Design review: a nanobody against a bacterial nucleotidyl transferase domain

The target is a bacterial protein containing a polymerase nucleotidyl transferase domain, and the binder was a 119-residue nanobody.

Target sequence: MKLSREEEIWLRAYCDELKKQLPGQIDRLSVFGSKARGKTHLESDLDILVIINSENASQKREARRIGYFLAADGKVIPSIIAYSRQEWDRRKSSGSSFRRAVERDEVRIL

Starting nanobody: EVQLVESGGGVVQPGGSLRLSCAASGSIPSDNLMAWYRQAPGKQRELVALIFDDGGSDSADSVKGRFTISRVNAKDTVYLQMNSLRPEDTALYYCYMVTLDDNDGDKYWGQGTLVTVSS

The site spanned a target helix bearing Arg61, Arg64, Arg65, Tyr68 and Phe69, a strand around Ile81, an acidic patch at Asp45 and Asp47, and the stretch from Arg91 to Phe98. Numbering is sequential along each chain, not by an antibody scheme. All structures and binding changes here were computed, and none was measured.

1. The first round swapped the binder's CDR3 Gly105 to Val. The glycine had only grazed the target's Ile81. Predicted affinity exceeded that of the starting design, making this the running best. Valine packed against the target's Ile81 and Phe98, probably covering hydrophobic surface that glycine left open.

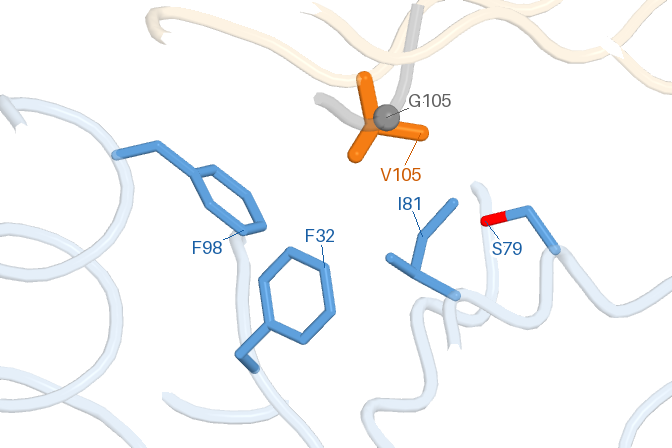
Gly105 to Val near the target's Phe32, Ser79, Ile81 and Phe98, with the old side chain gray, the new one orange and target residues blue. Throughout, dashed lines are the polar contacts of just the one model drawn; some don't hold up in repeat predictions, and the text doesn't count them.

2. CDR3 Asn103 to Tyr replaced a residue hydrogen-bonded to the target's Ser97. The prediction was essentially no change, and the running best stood. Tyrosine merely brushed the target's Ser97 and Phe98, suggesting that the asparagine's bond was worth little.

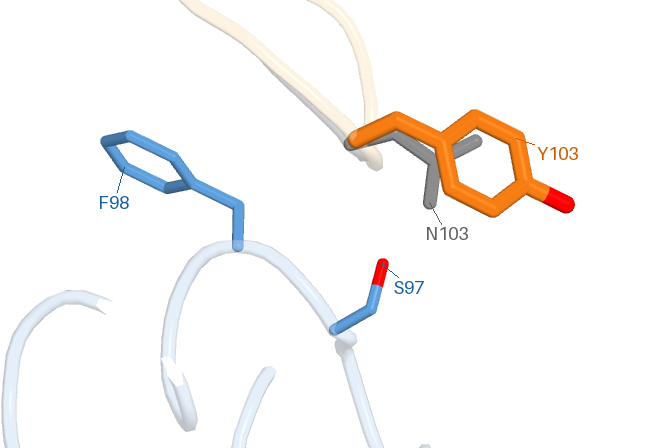
Asn103 to Tyr beside the target's Ser97 and Phe98.

3. This round combined Phe52 to Leu, Tyr96 to His and Asn103 to His. In CDR2, Phe52 had lain against the target's Arg61, Arg64 and Arg65, while Tyr96 skimmed Pro78 and Ser79 and Asn103 bonded to Ser97. Binding was expected to be weaker. Leucine reached only the target's Arg61, and neither histidine made firm contact. Aromatic faces suit arginine side chains, so losing the phenyl ring may have contributed.

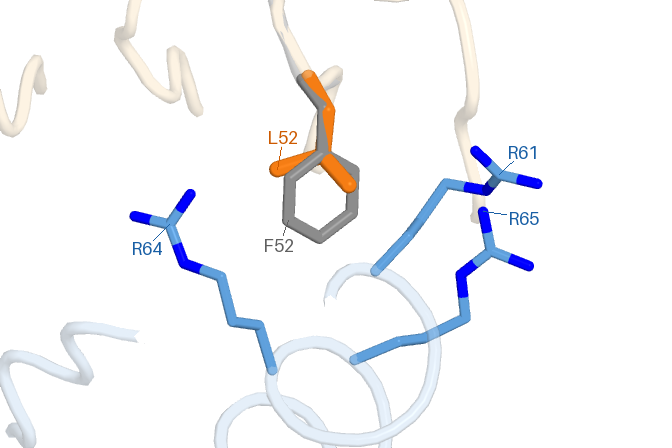
Phe52 to Leu beside the target's Arg61, Arg64 and Arg65.

4. Asn32 to Gln lengthened a CDR1 residue with no steady target contact. Introducing it left predicted affinity about the same, and it was not kept. Glutamine found no partner either, which probably explains the indifference.

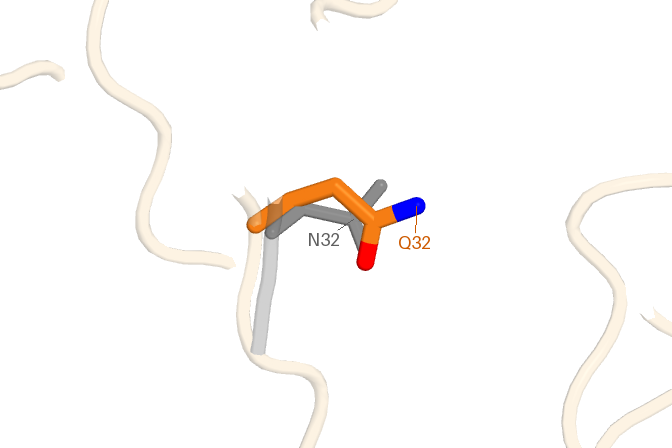
Asn32 to Gln, with no target residue close enough to draw.

5. The swaps were Leu33 to Gly, Leu100 to Val, Asp104 to Ala and Val105 to Ala. CDR1 Leu33 had rested on the target's Arg64 and Tyr68; the others, in CDR3, touched Ile81, Tyr83 or Phe98. Predicted affinity was compromised. The smaller CDR3 residues kept their partners, but Gly33 lost its own, making it the likeliest, though unproven, cause.

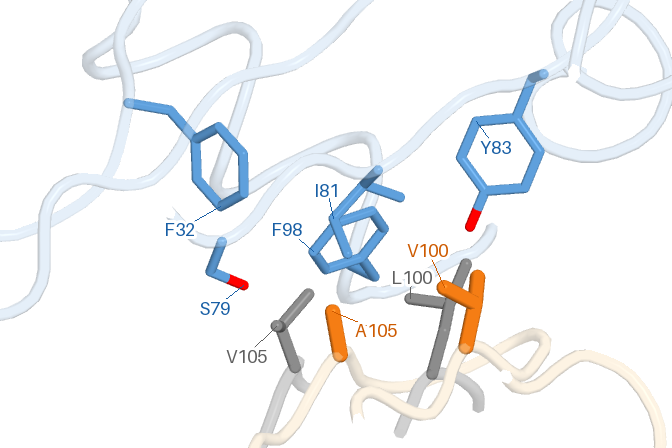
Val105 to Ala and Leu100 to Val near the target's Ile81, Tyr83 and Phe98.

6. CDR2 received Leu50 to Gly, Phe52 to Gln and Ser59 to His. Leu50 had covered the target's Tyr68 and Phe69, Phe52 lay on the helix arginines, and Ser59 grazed Phe69. Modelled engagement was greatly reduced relative to the running best. No reliable bound arrangement emerged, plausibly because two hydrophobic side chains facing the helix vanished together.

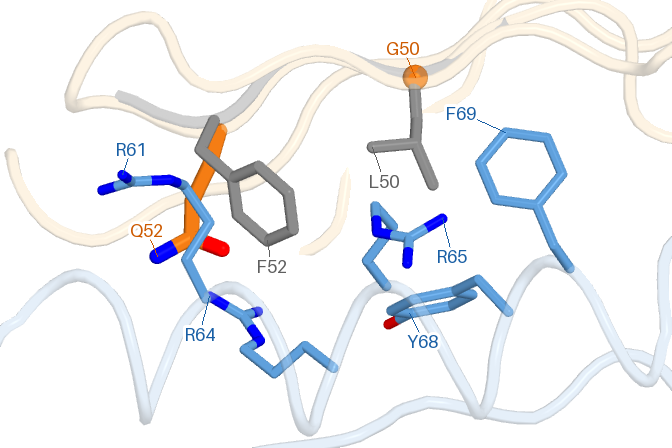
Phe52 to Gln and Leu50 to Gly, laid onto the earlier pose, by the target's Arg61, Arg64, Arg65, Tyr68 and Phe69.

7. Next came Leu33 to Tyr, Leu50 to Asp, Gly56 to Met and Ser59 to Gly. Both leucines had packed on the target's Tyr68, while Gly56 and Ser59 skimmed Arg61 and Phe69 respectively. Predicted affinity trailed far behind the running best. The binder could not be placed with confidence. Burying aspartate against aromatic rings would be costly, though no swap was isolated.

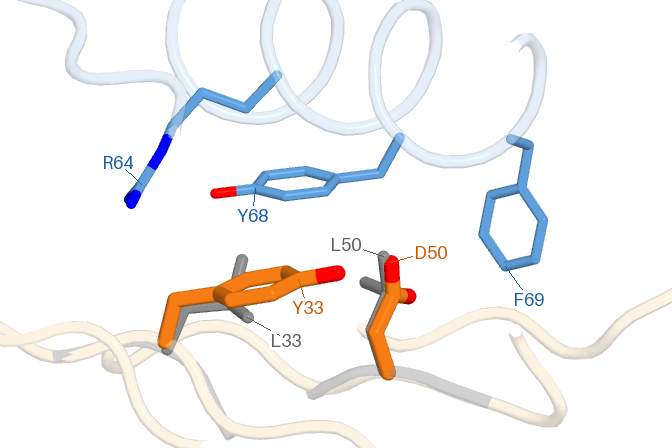
Leu33 to Tyr and Leu50 to Asp, laid onto the earlier pose, by the target's Arg64, Tyr68 and Phe69.

8. Phe52 to Leu returned with Val98 to Met, Asp102 to Gln and Lys107 to Ala. Besides Phe52's arginine contacts, Val98 had grazed the target's strand, Asp102's backbone bonded to Ser96, and Lys107 formed salt bridges with Asp45 and Asp47. The prediction was a large loss. Met98 packed on the target's Ser79 and Ile81, and Gln102 bonded to Ser97 and Phe98. However, Ala107 left the acidic patch unpaired and Leu52 missed the target's Arg65, which probably outweighed those additions.

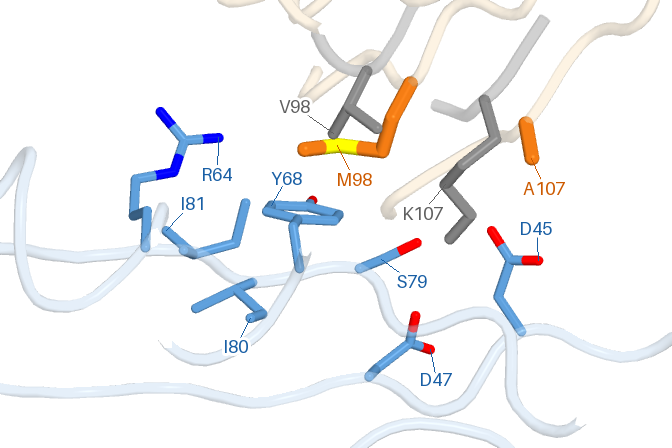
Val98 to Met and Lys107 to Ala near the target's Asp45, Asp47, Ser79 and Ile81.

9. This round tried Leu33 to Trp, Gly56 to Ser and Ser59 to Thr. Only Leu33 had made firm contact, with the target's Arg64 and Tyr68. Binding was expected to weaken. Tryptophan additionally reached the target's Ile80 and Ile81 and hydrogen-bonded to Tyr68, but the binder's Tyr37, Phe52 and Leu100 each lost packing. Its bulk may have displaced the surrounding interface.

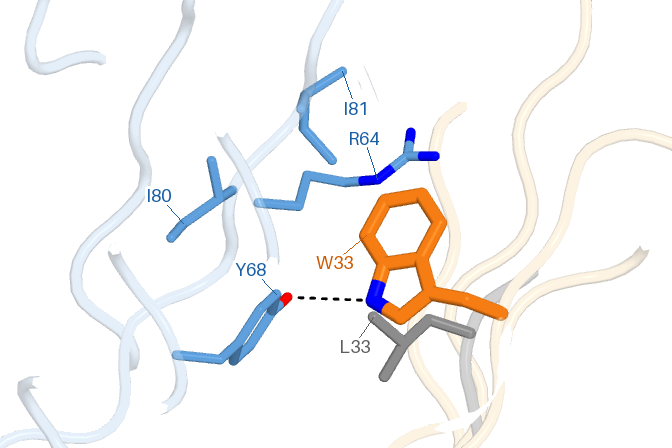
Leu33 to Trp among the target's Arg64, Tyr68, Ile80 and Ile81.

10. Gly56 to Tyr, Leu100 to Ala and Asn103 to Tyr came together. The old residues had, respectively, grazed the target's Arg61, packed on Ile81 and Tyr83, and bonded to Ser97. Introducing them increased predicted affinity, and all three entered the running best. Tyr56 lay against the target's Arg61, Ala100 retained Ile81, and the binder's Asp102 gained a backbone bond to Ser97. Tyr103 had been neutral alone, so the new ring on arginine or the smaller residue at 100 seemed likelier contributors.

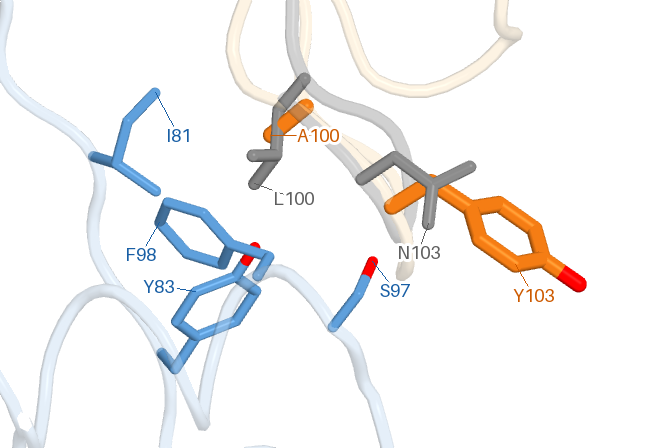
Leu100 to Ala and Asn103 to Tyr near the target's Ile81, Tyr83, Ser97 and Phe98.

11. The swaps were Asp31 to Ile, Asn32 to Gln, Ser57 to Gly and Val105 to Ala. Asp31 had brushed the target's Arg64, Asn32 and Ser57 had no steady partners, and Val105 packed on Phe32, Ile81 and Phe98. Predicted affinity improved, and all four were carried forward. Gln32 now hydrogen-bonded to the target's Arg64 and Ala82 backbone and packed on Ile81, while Ala105 kept Ile81 and Phe98. The binder's Asp53 also paired with Arg64, and its Tyr96 bonded to the Pro78 backbone. Glutamine had done nothing in round 4, so its contacts apparently depended on other swaps.

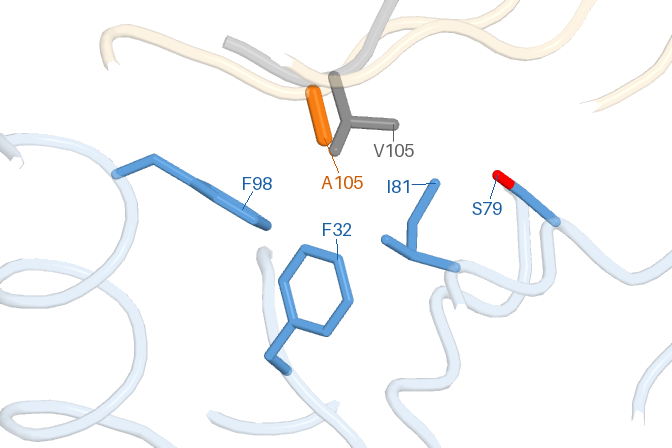
Val105 to Ala near the target's Phe32, Ser79, Ile81 and Phe98.

12. CDR3 Asp101 to Met changed a residue lightly touching the target's Tyr83, Arg91 and Phe98. Modelled engagement was reduced. Methionine only skimmed Phe98, and the binder's Asp102 lost its backbone bond to the target's Ser97. The aspartate may have shaped the loop or complemented Arg91's charge.

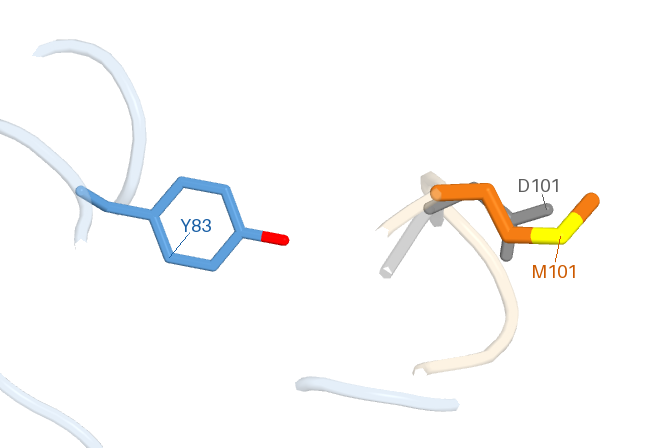
Asp101 to Met beside the target's Tyr83.

13. CDR2 received Leu50 to Ala, Asp54 to Val and Tyr56 to Arg. Leu50 had packed on the target's Tyr68 and Phe69, Asp54 paired with Arg61, and Tyr56 lay on Arg61 and Arg65. Predicted affinity roughly equalled that of the running best, which stayed. Ala50 kept only Phe69, while Val54 and Arg56 had no steady partners. The contacts did not explain this tolerance.

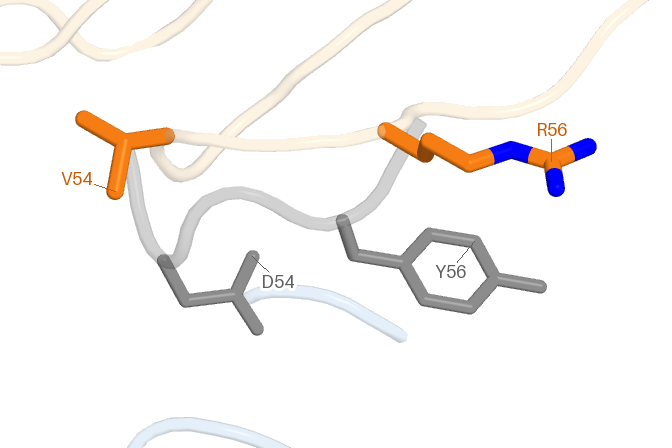
Asp54 to Val and Tyr56 to Arg, with the old binder laid onto the new pose and no target residue close enough to draw.

14. This round combined Leu50 to Ile, Tyr96 to Leu and Ala100 to Leu. The old residues had met the target's Tyr68 and Phe69, its Pro78 backbone, and its Ile81, respectively. The prediction was a large loss. Ile50 kept its partners and Leu100 added the target's Phe98, but Leu96 lost contact and the binder's Gln32 lost hydrogen bonds to Arg64 and Ala82. Leucine at 100 may have crowded the glutamine, which would also fit round 4.

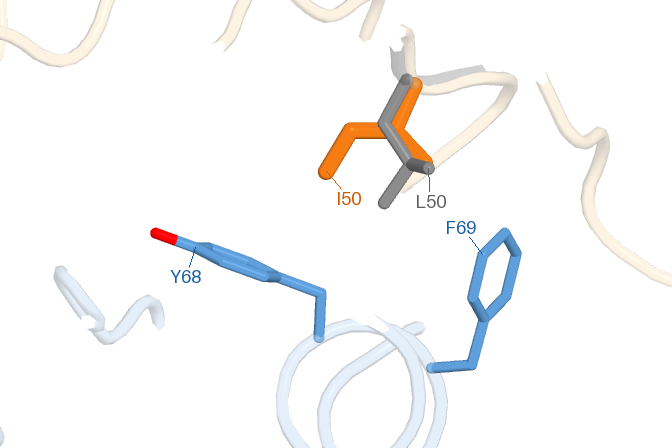
Leu50 to Ile against the target's Tyr68 and Phe69.

15. Next were Tyr56 to Trp, Tyr96 to Ile and Asp102 to Pro. Tyr56 had lain on the target's Arg61 and Arg65, Tyr96 bonded to Pro78, and Asp102 paired with Arg91 and bonded along Ser96 to Phe98. Binding was expected to be much weaker. Trp56 kept both arginines, but Ile96 lost contact and Pro102 retained only the Ser96 bond. Isoleucine lacks tyrosine's hydroxyl and proline lacks a backbone NH, and both probably mattered.

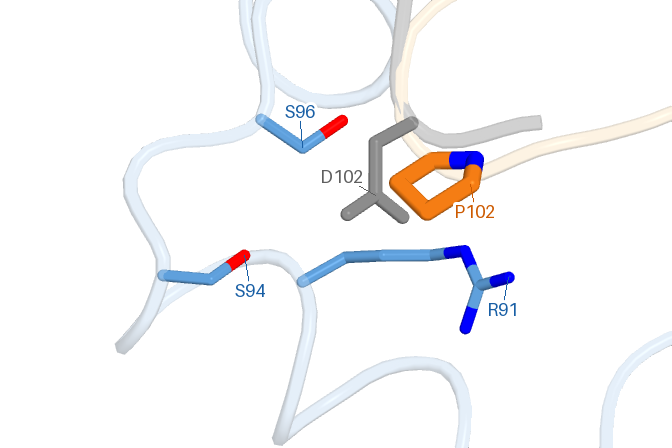
Asp102 to Pro near the target's Arg91, Ser94 and Ser96.

16. The swaps were Asp54 to Tyr, Val98 to Tyr, Ala100 to Leu and Asp104 to Glu. In order, the old residues had touched the target's Arg61, Ser79, Ile81 and, faintly, Phe98. Introducing them sharply decreased predicted affinity. Tyr98 and Leu100 added packing, but Tyr54 lost Arg61 and the binder's Gln32 again lost bonds to the target's Arg64 and Ala82. This strengthened the crowding explanation without isolating it.

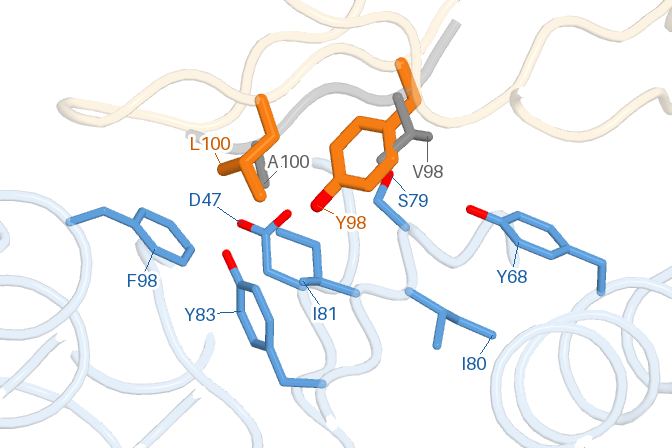
Val98 to Tyr and Ala100 to Leu near the target's Ser79, Ile81, Tyr83 and Phe98.

17. Asp102 to Leu replaced the CDR3 residue that paired with the target's Arg91 and bonded along Ser96 to Phe98. Predicted affinity was essentially unaltered, and the swap was not kept. Leucine gave up the salt bridge but packed on Arg91 and preserved the backbone bonds, suggesting that these mattered more than charge.

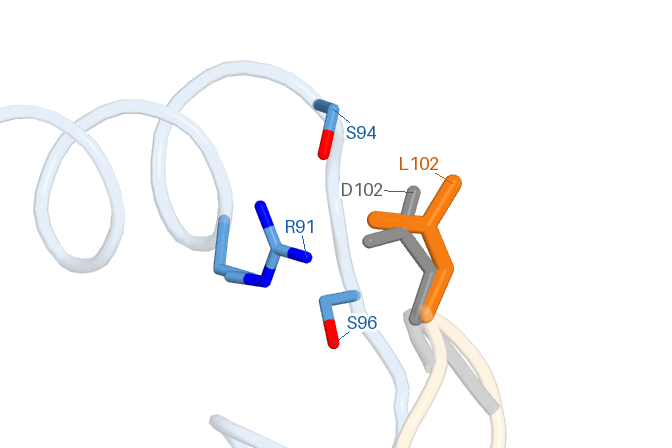
Asp102 to Leu near the target's Arg91, Ser94 and Ser96.

The best design came from round 11, with a confidently modelled interface and predicted binding far better than the start's. Its changes were Ile31, Gln32, Tyr56, Gly57, Ala100, Tyr103 and Ala105.

Final nanobody: EVQLVESGGGVVQPGGSLRLSCAASGSIPSIQLMAWYRQAPGKQRELVALIFDDGYGDSADSVKGRFTISRVNAKDTVYLQMNSLRPEDTALYYCYMVTADDYDADKYWGQGTLVTVSS

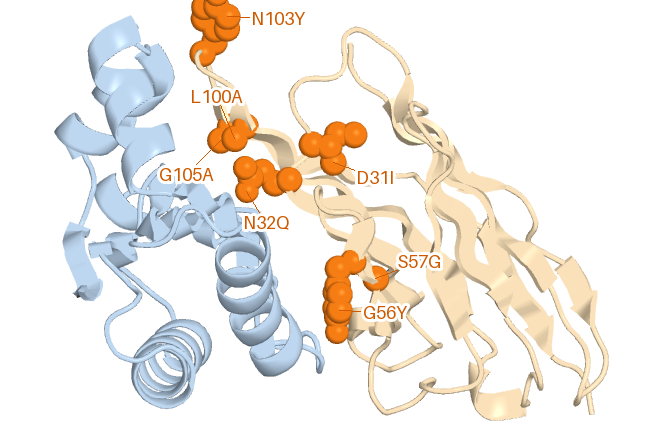
The final complex, with the target pale blue, the binder pale orange and changed side chains as orange spheres.

Against the target's helix, the predictions favored moderate hydrophobes at binder positions 33 and 50, facing Tyr68 and Phe69, and an aromatic ring at 52 across the arginines. Framework Leu47 also packed there but was never varied. Near the target's Ile81 and Phe98, they favored small hydrophobes at 100 and 105, with Gln32 reaching Arg64 and Ala82. The favored polar anchors were the binder's Tyr96 on the Pro78 backbone, Lys107 at the acidic patch, Asp101, and an unblocked backbone at 102. Charge at 102 looked dispensable, as did the contacts from 54 and 56.

The predictions disfavored glycine or large aromatics at 33, glycine or aspartate at 50, proline at 102, and bulk at 100 alongside Gln32, although each appeared only in combined swaps. Extra packing repeatedly failed to help when established contacts were lost with it.